A phenylalanine on one of the target's helices marks this site, with leucines and valines nearby and charged residues around them. The target is a HEAT repeat domain-containing protein from Emiliania huxleyi, possibly just one domain of it, and the binder is a 63-residue helical minibinder. Every structure and binding effect described here is computed rather than measured.

Target: MEPSDQSSRDDLAELVAAAQSKDVRERCRAVQAAQEWVHTREALAPAAAASLIEAIRPALADSSPKVVQGALELAGTLVERLGDALSPHFSGLWAPILERLGDAKPSLRERAVELAVSGATLAVPTAEALDALRPGFEHRNWRTRE

Starting binder: MALTRRERRRRAIRRRRRRRAKELLRLIPDEMGPEHIADRLRTSPLFYRFFRHLARVANSDVQ

Mutations always refer to the binder, and each variant is built on and compared with the running best.

## L24Q+E31K

In what direction, if any, would L24Q+E31K move predicted binding? Sharply downward. In the binder's first helix, L24 rests against the target's A120, T126 and L130, while E31 touches L130 and forms a salt bridge with R134. The variant cannot be placed reliably on the target. A polar group on a hydrophobic patch and a positive charge facing arginine are both plausible causes. The starting design stays.

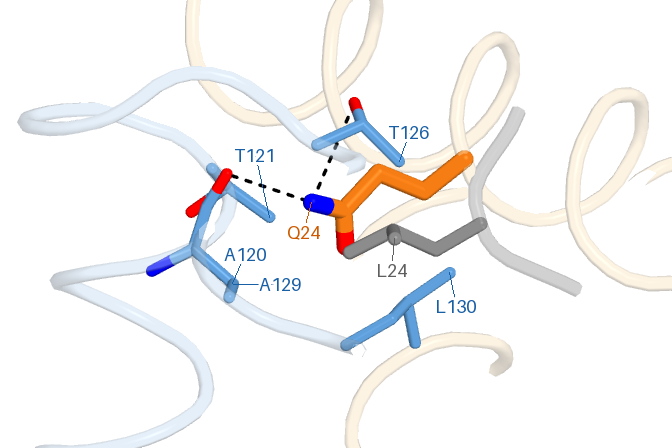
L24Q near the target's A120, T126 and L130, with the old side chain gray, the new one orange and target residues blue. In every panel, a dashed line is a polar contact in that particular model; only those that persist from model to model count as bonds in the text.

## R17I+R56F

If R17I+R56F were made, would you expect a stronger or weaker binder? Weaker. Isoleucine at 17 still touches the target's L122 but gives up the salt bridge to E80. In the third helix, phenylalanine at 56 loses the bridge to the target's E110 and finds no lasting partner. The binder's R16 also loses its hydrogen bond to L122's backbone. Polar contacts seem to go without compensation, and neither mutation is kept.

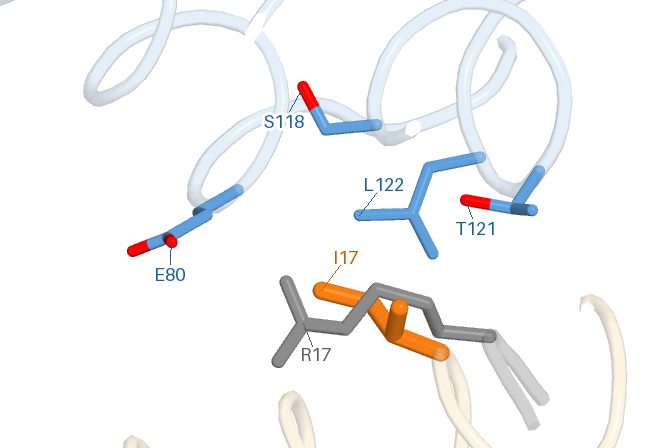
R17I beside the target's E80, S118, T121 and L122.

## L46F+R49D

What is the expected affinity change for L46F+R49D? An increase. In the third helix, phenylalanine keeps leucine's contacts with the target's L101, G136 and F137 and also reaches L98, V113 and L133. Aspartate at 49 still touches V113, dropping a hydrogen bond to L101's backbone but also ending a close approach to the positive R109. Fuller packing and reduced repulsion may both help, although the binder's R52 loses its bridge to E110. Both mutations enter the running best.

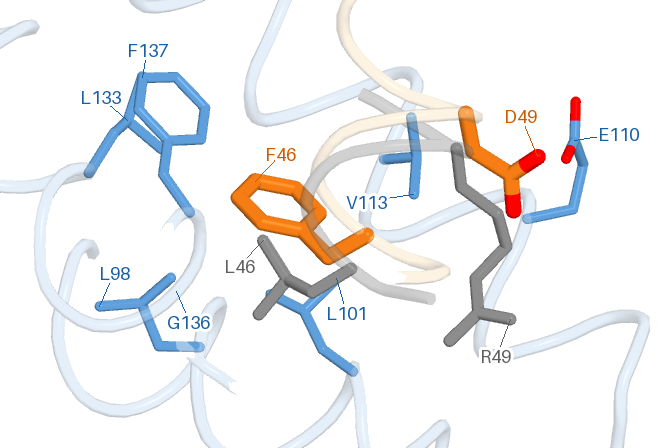
L46F+R49D among the target's L98, L101, V113, L133 and F137.

## A21W+R40E

Does predicted binding survive A21W+R40E intact? No, it weakens greatly. A21, in the first helix, only grazes the target's T121, and R40, in the second, lies near the target's like-charged R140. Reversing that charge looks reasonable on paper, yet no dependable complex emerges. Tryptophan may be too bulky for its place, though the effects cannot be separated. The pair is discarded.

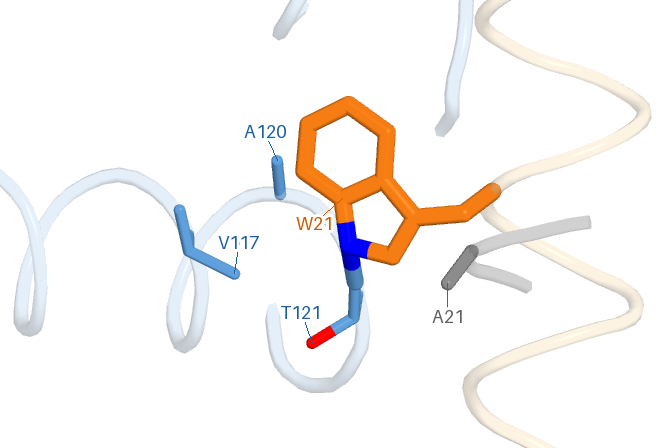
A21W next to the target's V117, A120 and T121.

## R9Y+S44N

Does R9Y+S44N leave predicted binding unchanged? No, binding goes up. In the first helix, R9 hardly meets the target, whereas tyrosine lies against its R81 and hydrogen-bonds to the backbone of E80 and R81. In the loop before the third helix, asparagine keeps serine's bonds to the target's backbone at F137 and H139, adds one at G136 and touches W142. Either set of new contacts could explain the gain, and both mutations carry forward.

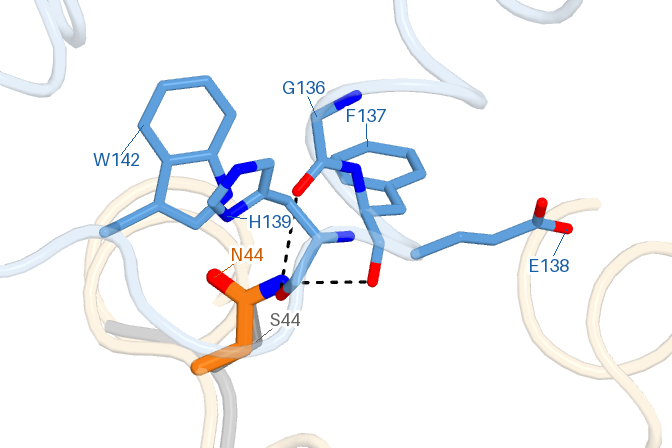
S44N alongside the target's G136, F137, H139 and W142.

## I28V+R40N

Which way, if at all, would I28V+R40N move modelled binding? Downward. Valine, a carbon smaller than isoleucine, still meets the target's F137 from the first helix but no longer reaches L130. Asparagine at 40 retains the hydrogen bond to F137's backbone but loses arginine's contact with E138. Both shorter side chains cover less of the target, which probably accounts for the decline. Neither is adopted.

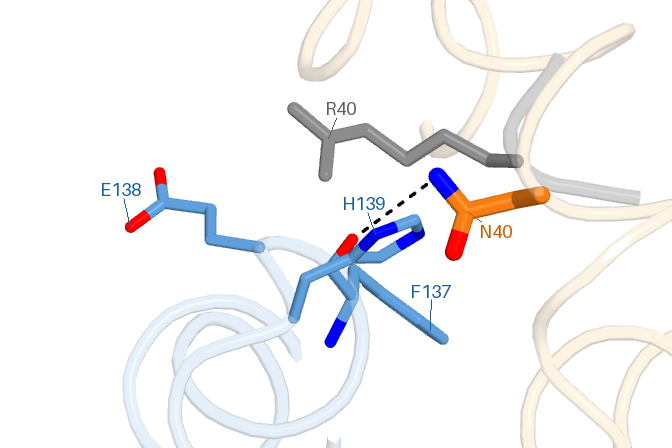
R40N by the target's F137, E138 and H139.

## R17L+E31K

Would you expect R17L+E31K to make a stronger or weaker binder? Weaker. Leucine at 17 preserves packing against the target's T121 and L122 but cannot pair with E80. Lysine at 31 touches L130 but forfeits the salt bridge to R134, and the binder's I28 slips off L130. The lost charge pairs likely outweigh a new hydrogen bond from the binder's R20 to T121's backbone. The running best stands.

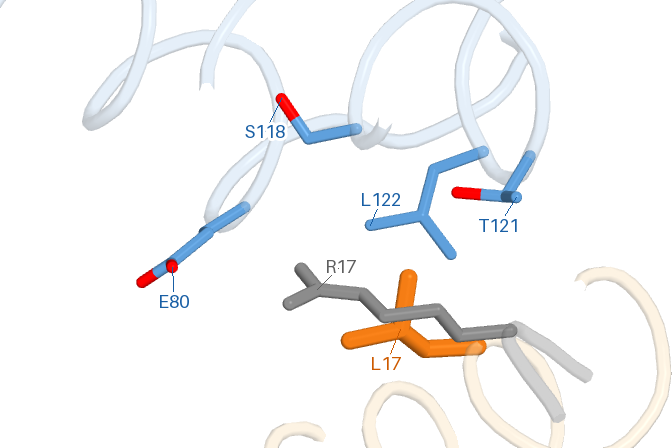
R17L near the target's E80, T121 and L122.

## F47N+H53Y

What affinity change is expected for F47N+H53Y? A large decrease. In the third helix, asparagine at 47 leaves the target's F137 for G136, and tyrosine at 53 keeps V113 but loses E114. The binder shifts, making new hydrophobic contacts while breaking E31's bridge to the target's R134 and N44's bond to F137. Removing an aromatic partner from F137 may unseat it, though tyrosine could contribute. Both mutations are dropped.

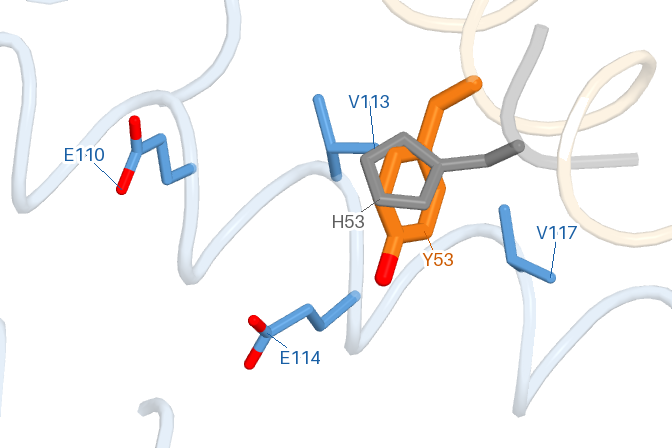
H53Y facing the target's V113, E114 and V117.

## L24R+F46I

Does modelled binding come through L24R+F46I intact? No, it falls steeply, and the binder has no trustworthy placement. Arginine brings charge where L24 meets the target's A120, T126 and L130. Isoleucine removes the ring that spans the target's L101, V113, L133, G136, F137 and W142. As with L24Q, a polar residue at 24 accompanies a large loss, suggesting a need for hydrophobic packing, but neither change is tested alone. The variant is set aside.

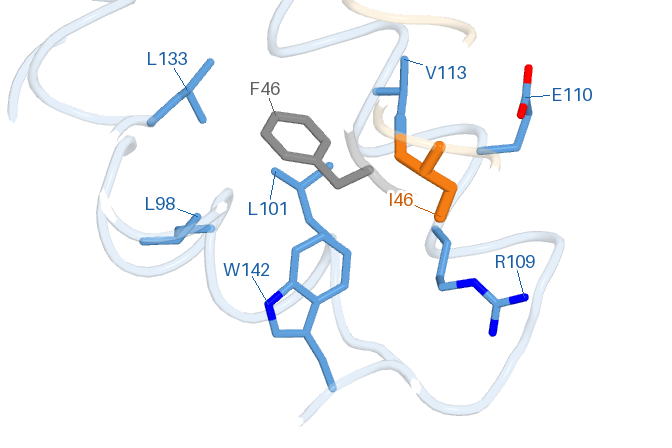
F46I amid the target's L101, V113, L133 and W142.

## A21M+I28K

Does A21M+I28K leave expected binding unchanged? No, it goes far down, with no convincing bound arrangement. I28 lies against the target's L130 and F137, an oily surface that offers lysine's charge little. Methionine replaces an alanine that just brushes the target's T121, and may crowd it as tryptophan might have. Either could be responsible, and neither is retained.

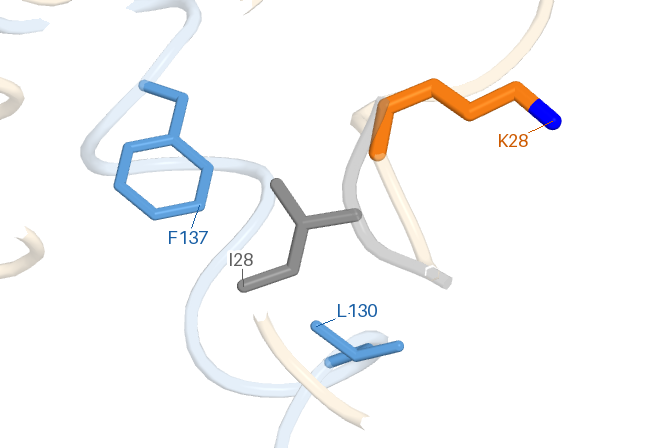
I28K against the target's L130 and F137.

## E23D+L54F

In what direction would E23D+L54F move predicted binding, if any? Steeply downward. Aspartate at 23 loses a faint contact with the target's T126. Phenylalanine at 54, in the third helix, turns a glancing touch into packing against the target's V117, A120, T121 and L133. Meanwhile the binder's F46 loses V113 and L133, its H53 loses E114, and its F50 gains L101 and V113. The new ring may displace its neighbors, but these exchanges do not clearly explain so large a drop. The running best remains.

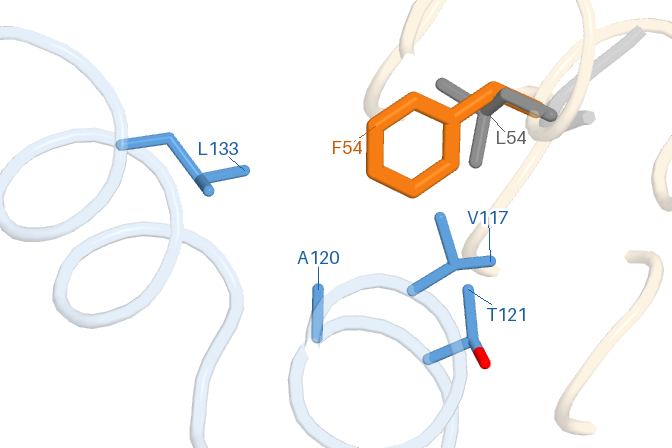
L54F among the target's V117, A120, T121 and L133.

## R17D+R20L

With R17D+R20L, would you predict a stronger or weaker binder? Much weaker. In the first helix, R17 pairs with the target's E80, while R20 hydrogen-bonds to T126 and the backbone of A120 and V124. Aspartate would face a like charge, and leucine's side chain cannot make hydrogen bonds. The variant finds no reliable position, plausibly because these polar anchors are gone. It is not carried forward.

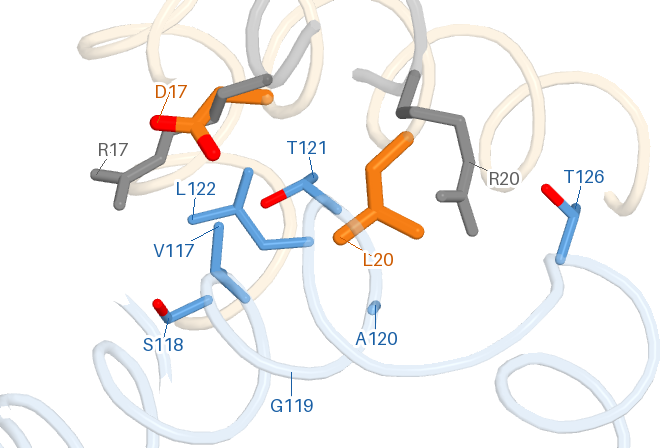
R17D+R20L laid onto the earlier design's pose, near the target's A120, T121, L122 and T126.

## P29R+H53R

What is the expected affinity change for P29R+H53R? An increase. Arginine at 53 exchanges histidine's contact with the target's V113 for one with V117 and forms a salt bridge with E114. Its long chain and charged tip suit a hydrophobic surface edged by an acid. Position 29 has no lasting target contact either way, though replacing proline could affect the first helix, where L24, I28 and M32 each lose some packing. The bridge is the most visible explanation, but the credit belongs to the pair, and both are kept.

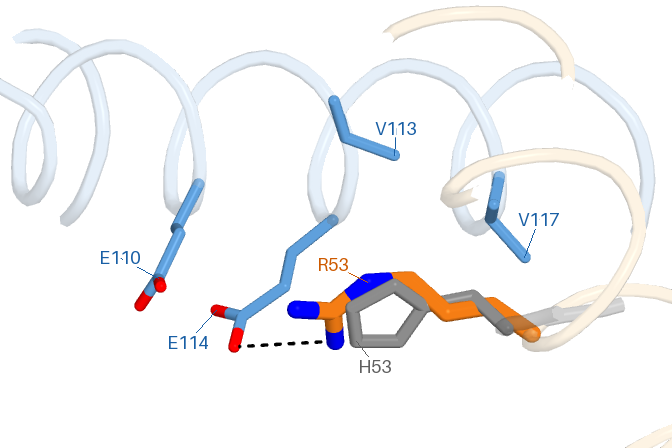
H53R beside the target's V113, E114 and V117.

## Y9R+R14E

Does predicted binding survive Y9R+R14E intact? Yes, essentially intact. Restoring arginine at 9 removes the hydrogen bond to the backbone of the target's R81, while position 14, also in the first helix, has no consistent partner before or after. Tyrosine therefore seems dispensable here, hinting that S44N mattered more in their shared gain, unless R14E masks a loss. The running best keeps Y9 and R14.

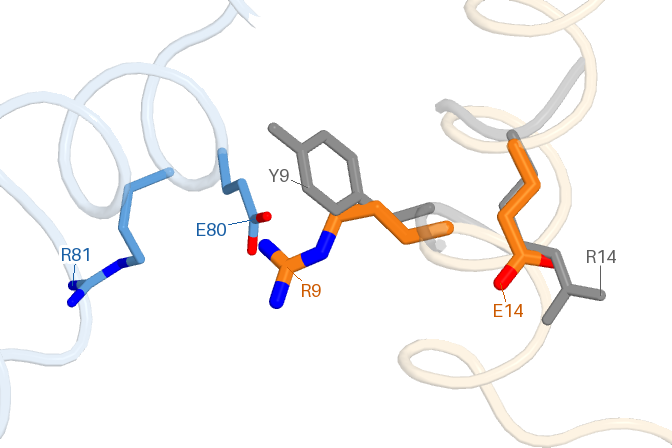
Y9R+R14E near the target's E80 and R81.

## M32Y+H36G

Does M32Y+H36G leave modelled binding unchanged? Yes, about unchanged. M32, in the first helix, now has no steady hold on the target, whereas tyrosine packs against its F137 and E138 and hydrogen-bonds to E138. Position 36, in the second helix, makes no lasting contact with either residue in place. The added contacts bring no evident benefit, perhaps because glycine loosens the helix. Neither mutation is taken up.

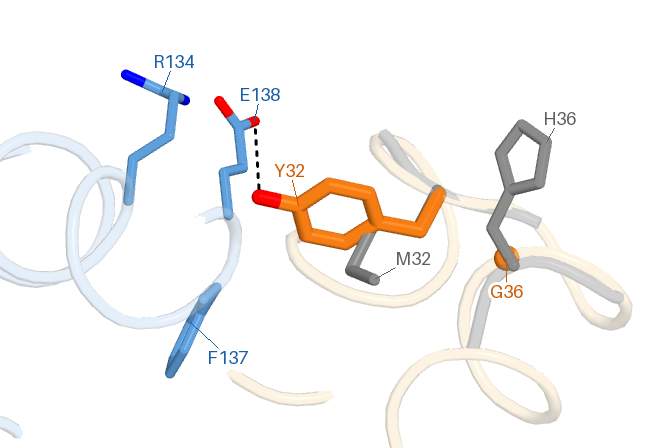
M32Y+H36G with the target's R134, F137 and E138.

## R17Q+P34G

Which way, if any, would R17Q+P34G move predicted binding? Neither; it stays about level. In the running best, R17 hydrogen-bonds to the target's S118 rather than pairing with E80. Glutamine bonds to T121 instead and keeps the packing on T121 and L122, while the binder's R14 picks up E80. Position 34, in the second helix, remains without a partner. A neutral hydrogen-bonding residue apparently suffices at 17 in this setting, but the running best is retained.

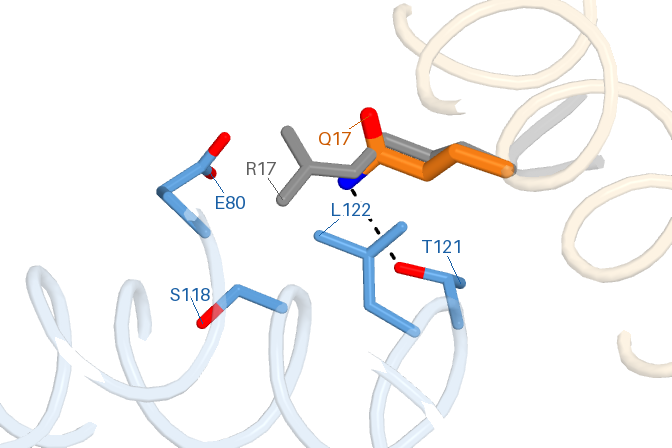
R17Q beside the target's E80, S118, T121 and L122.

## What the predictions favor

The best design overall carries R9Y+P29R+S44N+L46F+R49D+H53R. It is predicted to bind far better than the start, with a confidently modelled interface.

Final binder: MALTRRERYRRAIRRRRRRRAKELLRLIRDEMGPEHIADRLRTNPFFYDFFRRLARVANSDVQ

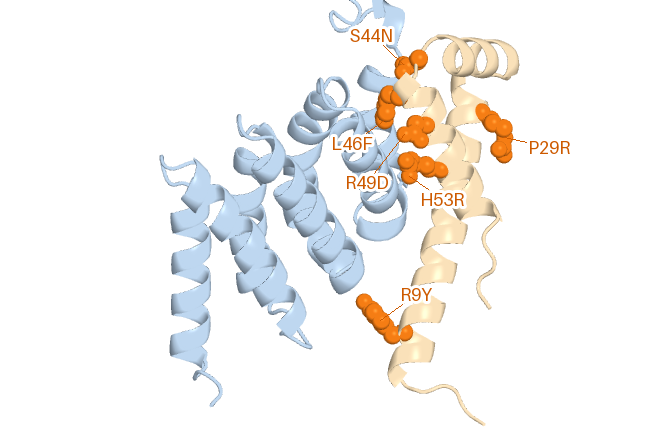
The whole final complex, with the target pale blue, the binder pale orange and side chains that differ from the start as orange spheres.

The predictions favor a hydrophobic center built around the target's F137. The binder's F46, F47 and F50 meet it with aromatic rings, with F46 and F50 extending over the patch formed by L101, V113, V117 and L133. From the first helix, L24 covers the target's L130 and I28 meets F137.

Around that center, they favor polar side chains with specific partners. The binder's R16 and R20 pair with the target's D84, E31 with R134, and R53 with E114. R20, R40 and N44 hydrogen-bond to the target's backbone. Position 17 suits arginine or glutamine, which can both pack and hydrogen-bond, and position 49 accommodates aspartate where arginine faced a like charge.

Because every mutation comes paired with another, the warnings are inferences. The predictions argue against polar residues at binder positions 24, 28 and 47, smaller side chains at 28 and 46, and added bulk at 21 and 54. They also disfavor lysine at 31, acidic or purely hydrophobic residues at 17, and giving up the arginines at 20 and 40.